The target is NusG, a bacterial transcription termination and antitermination protein. Its site, as the starting binder engages it, is a largely hydrophobic patch formed by strands, adjoining loops and a helix, with polar residues around it. The binder is an 84-residue miniprotein that lays a helix across this patch.

Target sequence: MAEANWYVVHTYSGYENKVKANIEKTIENRNLQEEILEVRVPMQDVMEMKNGVRKTVQKKMFPGYVLINMVMNDDTWYVVRNTRGVTGFVGPGSKPVPLTEAEMKPLGIKVDNITIDFNEGDTIVVVAGAWKNTVGVVQRIDFGKQAVTINVDMFGRDTPVEISFAEVRKFN

Starting binder sequence: SNDPDAVYRLVMKQKAVDKDGKVLEEKARTIQLPAGENPFDPENLLKMKMEFRIAFLIFRDMGQRKYGPDASVELVEIYVERIN

Predicted complex (target, then binder):
Amino acid sequence: MAEANWYVVHTYSGYENKVKANIEKTIENRNLQEEILEVRVPMQDVMEMKNGVRKTVQKKMFPGYVLINMVMNDDTWYVVRNTRGVTGFVGPGSKPVPLTEAEMKPLGIKVDNITIDFNEGDTIVVVAGAWKNTVGVVQRIDFGKQAVTINVDMFGRDTPVEISFAEVRKFN
Amino acid sequence: SNDPDAVYRLVMKQKAVDKDGKVLEEKARTIQLPAGENPFDPENLLKMKMEFRIAFLIFRDMGQRKYGPDASVELVEIYVERIN
């Protein structure tokens, strides 16, 4: 069974909410709830001064872009691509590119206000992802990948797993 | 142990480069968390991670539309800061 991924879809500016609504209607009409899971127009809060008053307003984070969590196949591709206002999927040659950690591999990310506070041999807890709530001892730290390896007990065997720095904390 | 008034933002700096690695454009993207949200809570970390992956792909798409299909994007730096 194919797994759903997040995809980025380009739209004409100003069509983002219409595209979202139309895709959601098509999901309902064609019973695609298990294939097109979520359509999102990303928003951010922006502080503005209006008449001398500081005010928080919501603005589109990426005008002209919509995010879709979907199983990629010919039917779902067609639904999205043929929605009015959609110009195509984001990717080389408009080919859909699923969001993966590998494609965004850090290029030696400097994190000025975030440092790791653990070393090999320290105990850490996984705070997100597939291994959430797992406690383990750091076996290896890879600064190039920004990942730590811990052993996880699987089926009675210690199994090394690689977990991003962002998904772990030093265990208190 | 969260300060309920603390406001954090995550900053990601990116550069668009041509096929030879020449810098064409630099941009910073920010994600600001609501007051009192801890950027290191697992749900917030996952959200920020996903949003920056999305920002990376979008900046690449914008760059390729502006500078041609051979343009690519490189990550310069990511950091979290408190703004109040």

At the outset, binder residues I54, L57 and I58 cover target residues V8, F62, Y65, L67 and L99. Toward one end of the binder helix, K49 forms a salt bridge with target E101; toward the other, D61 hydrogen-bonds to target Y65. All structures and binding effects described here are computed predictions, and none is an experimental measurement. Each design is made from the template, the best binder so far, and compared with it.

Consider M62Q. It is predicted to help binding to the target. Methionine at this position in the binder helix rests against target Y65, and glutamine keeps that contact while offering a polar amide, which may better suit the margin of a hydrophobic patch. The binder also shifts: its R29 gains a hydrogen bond to the backbone of target M61, its E51 meets the same methionine, and its F56 reaches target L107. This design becomes the template.

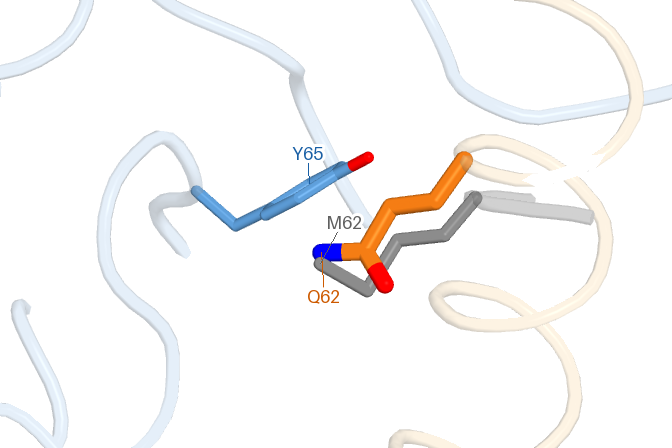
Binder change M62Q beside target Y65, with the old side chain in gray, the new one in orange and the target in blue. Each close-up shows one of several predicted models, with close polar atoms joined by dashes; the text goes by what most predictions agree on, which may be fewer bonds.

With E77W, the binder is predicted to perform like the template. Neither glutamate nor tryptophan at this position in the third strand makes a lasting contact with the target, so the large ring adds no evident packing. The pose shifts and binder R29 and E51 lose their contacts with target M61, apparently at little cost. The change is not kept.

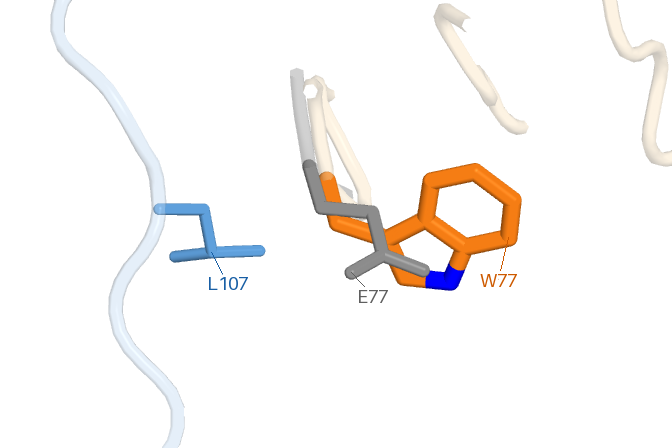
E77W near target L107, with the earlier binder superimposed on the new pose.

Under Q62R, computed affinity for the target holds steady. Arginine lies against target Y65 as glutamine does and adds a hydrogen bond to the backbone of target P63. In the shifted pose, however, binder E51, F56 and V80 part from target M61, I109 and I114, respectively. The gain and the losses may cancel, and the template retains Q62.

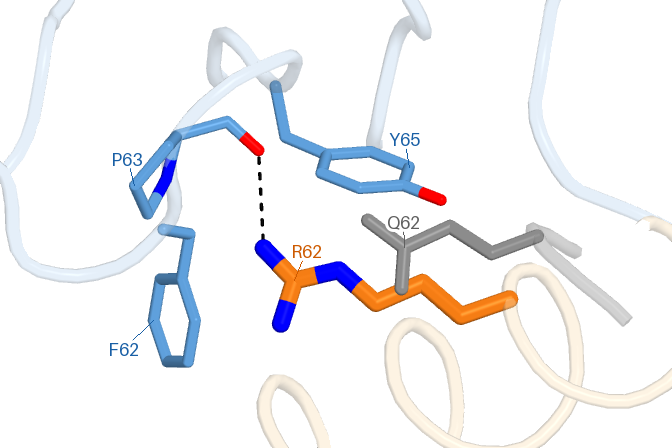
Q62R with target F62, P63 and Y65.

After F40L/F56A, the binder is expected to match the template in affinity. In a binder loop, F40 only grazes target I114 and F165, whereas leucine settles against target F143. In the helix, F56 covers target L107 and I109, whereas alanine just brushes L107. Better loop packing could offset the loss of the helix ring, although the pair does not separate the two effects. Neither change is carried forward.

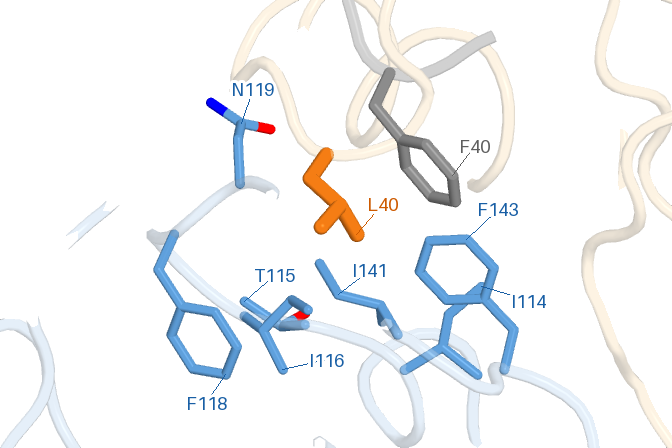
F40L among target residues including I114, I116, F118 and F143.

The P42I/D61F design, set against the template, is a weaker predicted binder. P42, early in the binder helix, has no stable target contact, while D61 hydrogen-bonds to target Y65 and lies against both Y65 and V90. The new design cannot be placed reliably on the target. Phenylalanine cannot supply the aspartate's hydrogen bond, which makes it a plausible cause, though P42I may contribute. Both changes are dropped.

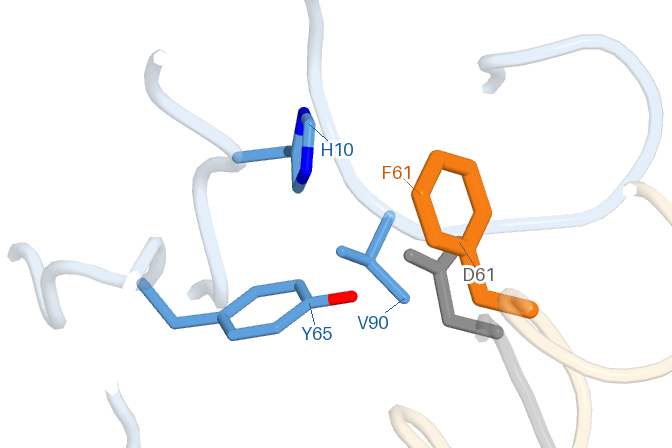
D61F with target H10, Y65 and V90.

Take D61I on its own. It is predicted to hurt binding severely, and no dependable bound arrangement emerges. Isoleucine might seem a fair partner for target V90, but it lacks the carboxylate that can accept a hydrogen bond from the hydroxyl of target Y65. Both designs with a hydrophobic residue here lose ground, suggesting that the polar interaction matters more than added nonpolar surface. D61 stays.

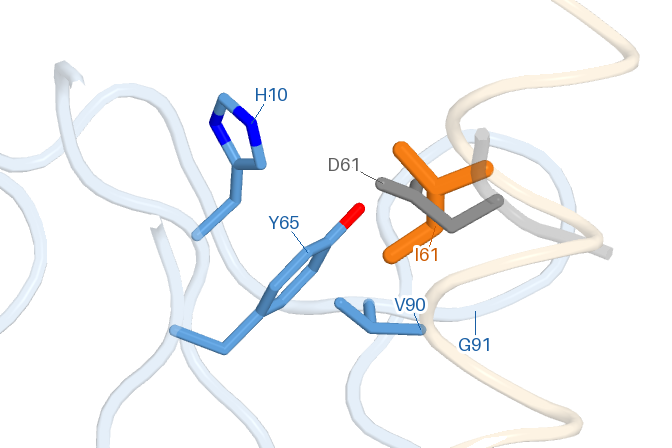
D61I superimposed on the earlier pose, with target H10, Y65, V90 and G91.

Assessed with R65N, the binder underperforms the template in the predictions. R65, a helical turn beyond D61, reaches across to rest on target H10. Asparagine is polar too, but is much shorter and uncharged, and may be unable to span that gap. Its actual contacts are unknown because the modelled pose is uncertain. The template keeps arginine.

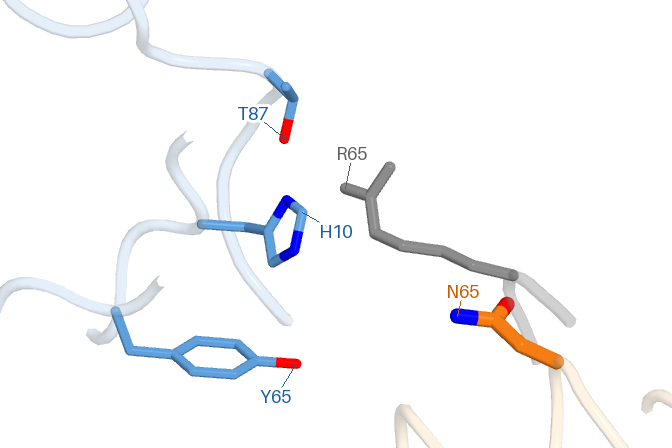
R65N with target H10, Y65 and T87.

Under L75V, predicted affinity goes up sharply. Leucine in the binder's third strand has no persistent target contact, yet the smaller valine nestles against target M104 and L107. Branching at the beta carbon suits valine to a strand, and its compactness may allow closer seating. As the pose adjusts, binder F56 moves from target L107 and I109 to M104, binder F40 meets target I109, and binder R65 hydrogen-bonds to target H10, while binder V80 leaves target I114. L75V joins M62Q in the template.

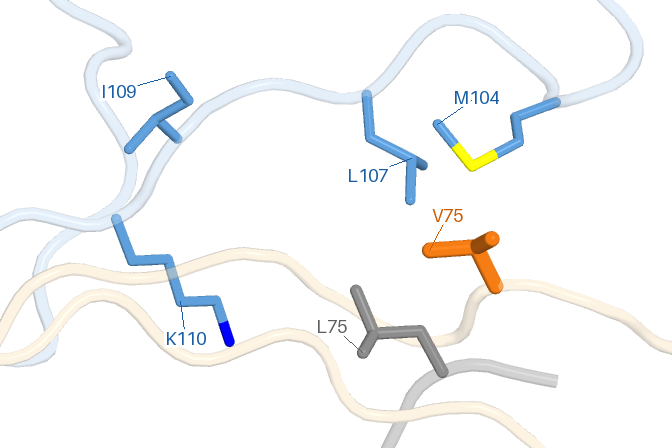
L75V with target M104, L107, I109 and K110.

After I58D, the binder shows a large loss in computed affinity relative to the template. I58 projects from the binder helix into a cluster of target V8, F62 and Y65. Aspartate would remove hydrocarbon from that cluster and bury a charge with no countercharge among those residues, a likely reason that the design has no well-defined bound pose. I58 is retained.

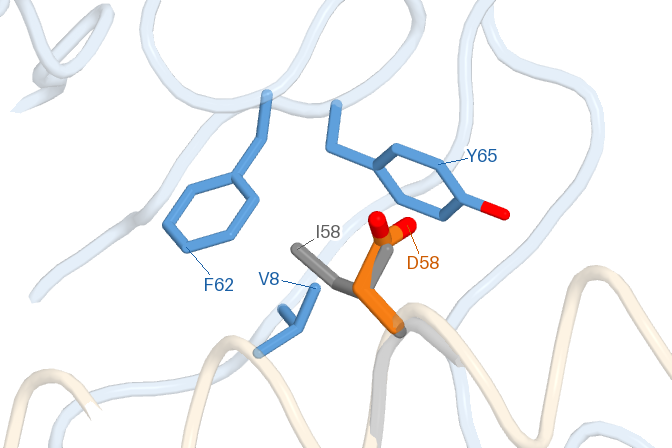
I58D superimposed on the earlier pose, with target V8, F62 and Y65.

The A55L/Q62Y design is predicted to be a much weaker binder than the template. Before the changes, binder A55 touches target F62 and binder Q62 touches target Y65; afterward, the binder's placement is too uncertain to assign contacts. Both changes add bulk where the helix already meets an aromatic ring, so crowding is a reasonable inference, but neither can be singled out. Both are discarded.

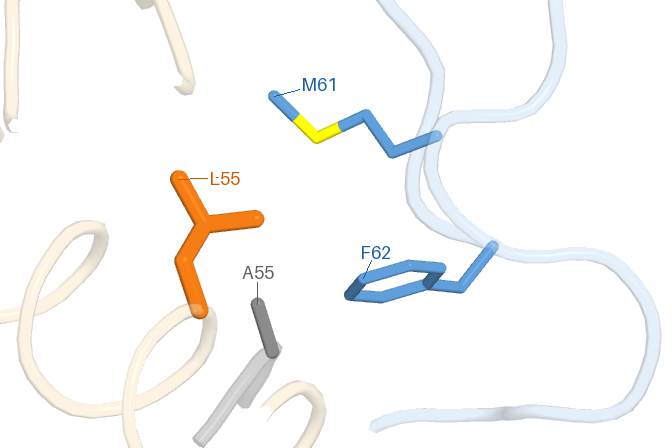
A55L with target M61 and F62.

Now consider R29F. It helps binding in the model. Arginine in the binder's second strand lies against target M61 and F62, and phenylalanine concentrates on F62, where an uncharged ring is plausibly the better match. Nearby, binder T30 and Q32 gain backbone hydrogen bonds to target Q44, and binder V7 meets target M47, although the hydrogen bond from binder R65 to target H10 is lost. R29F enters the template.

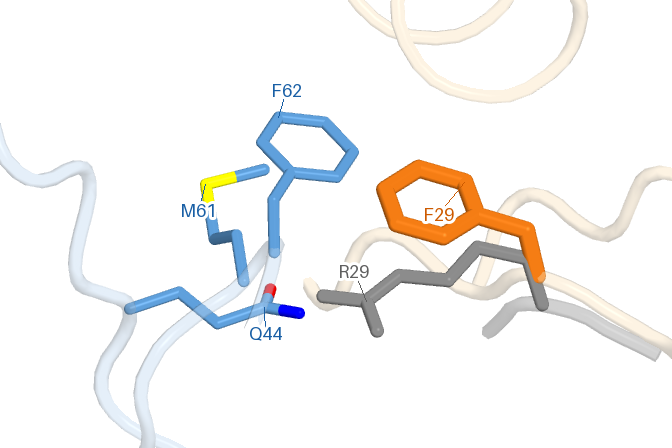
R29F with target Q44, M61 and F62.

With I31L/V75W, the binder is predicted to fall far short of the template. Binder position 31 changes little: isoleucine skims target Q44, and leucine skims Q44 and M61. At position 75, valine's contact with target L107 gives way to tryptophan against target G108, which has no side chain to interlock with. The binder shifts, separating its F40 from target V111 and its I78 from target I109. Excess bulk at 75 would fit the earlier advantage of valine over leucine, but I31L cannot be excluded as a cause. The template is unchanged.

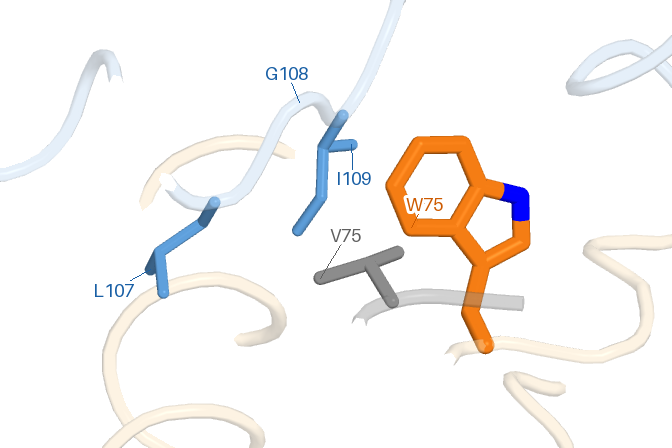
V75W with target L107, G108 and I109.

Under F52M/E77R, modelled affinity goes up. Neither original residue holds a steady target contact. The flexible methionine now extends from the binder helix to target I109 and I114, while arginine in the third strand donates a hydrogen bond to the backbone of target I116. In the shifted pose, binder Y8 hydrogen-bonds to the backbones of target F165 and A166, and binder L10 meets target I114. Some packing is lost, including that of binder V75 on target L107. Either change could account for the gain, and both pass into the template.

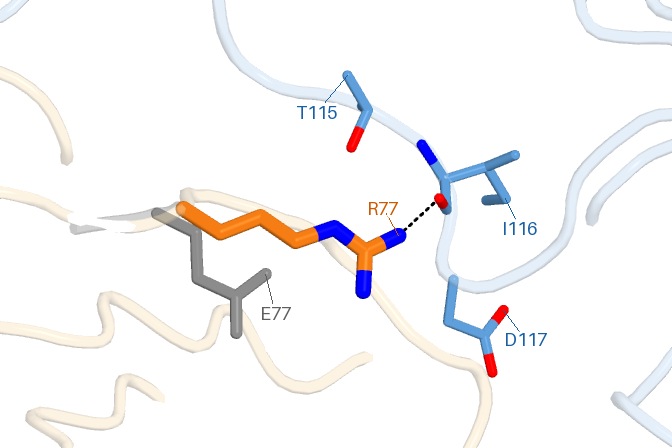
E77R with target T115, I116 and D117.

After Q32T/R77E, the binder is expected to lose affinity relative to the template. Q32, in the second strand, lies along target V46 and M47 and hydrogen-bonds to target Q44 and the M47 backbone; the shorter threonine sustains none of this. Glutamate at 77 exchanges the bond to target I116 for a salt bridge with target K110, and the binder adopts a different pose. The new ion pair apparently does not repay the combined losses, and neither change is kept.

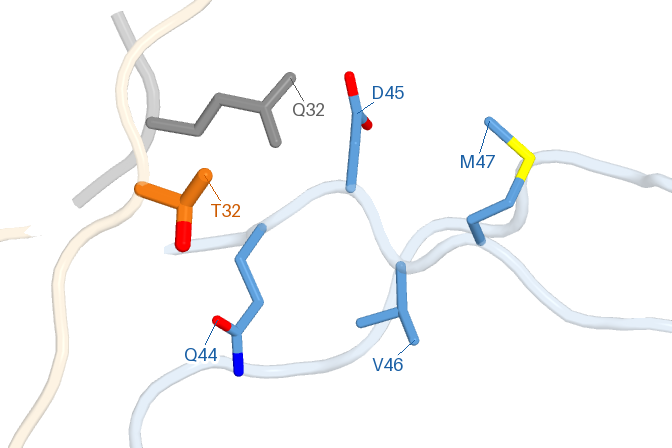
Q32T with target Q44, D45, V46 and M47.

The Q32K/M52F design, set against the template, is a weaker binder by prediction. Lysine has ample length but lacks glutamine's amide, and it finds no lasting target contact. The rigid phenylalanine at 52 only grazes target I109, V111 and I114, where methionine fits against both isoleucines. Binder V7, L10 and T30 also lose contacts, despite gains along the helix at R53, A55 and R65. The loss cannot be divided between the two changes, and the template stands.

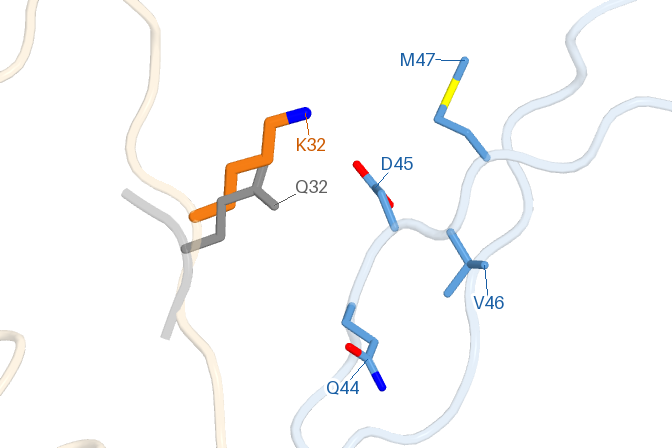
Q32K with target Q44, D45, V46 and M47.

The best design overall carries R29F/F52M/M62Q/L75V/E77R. It is predicted to bind far better than the starting binder, and its interface is modelled with confidence.

Final binder sequence: SNDPDAVYRLVMKQKAVDKDGKVLEEKAFTIQLPAGENPFDPENLLKMKMEMRIAFLIFRDQGQRKYGPDASVEVVRIYVERIN

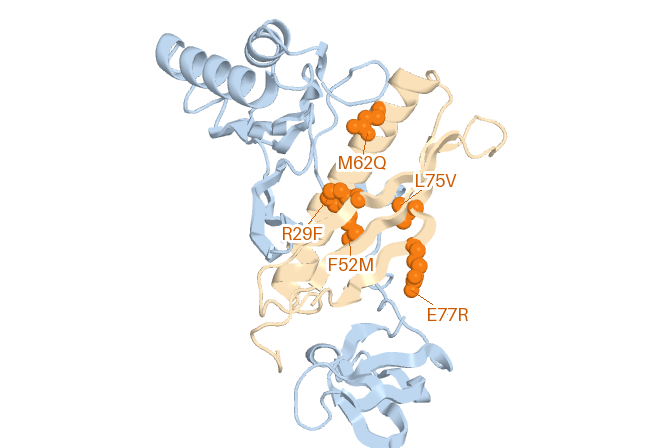
The whole final complex, with the target in pale blue, the binder in pale orange and the side chains that differ from the start as orange spheres.

For this surface of NusG, the predictions favor a binder helix with a hydrophobic center and polar flanks. Binder I54 and I58 cover the patch around target F62, with aromatic F29 alongside. On one flank, D61 supplies a hydrogen-bond acceptor for target Y65, position 62 does best with a flexible polar residue such as glutamine or arginine, and position 65 prefers arginine to the shorter asparagine beside target H10. On the other, binder K49 and R53 pair with target E101, although neither is varied here.

Around that core, the predictions favor compact valine at 75 and, on the less direct evidence of paired changes, glutamine at 32 along target Q44 to M47, methionine at 52 against target I109 and I114, and arginine at 77, where the binder's third strand joins target T115 to D117 through backbone hydrogen bonds. They disfavor a negative charge at 58 and a hydrophobic replacement at 61. Added bulk at 55 together with 62, or tryptophan at 75, is also best avoided, since each appears only in a design with a large predicted loss.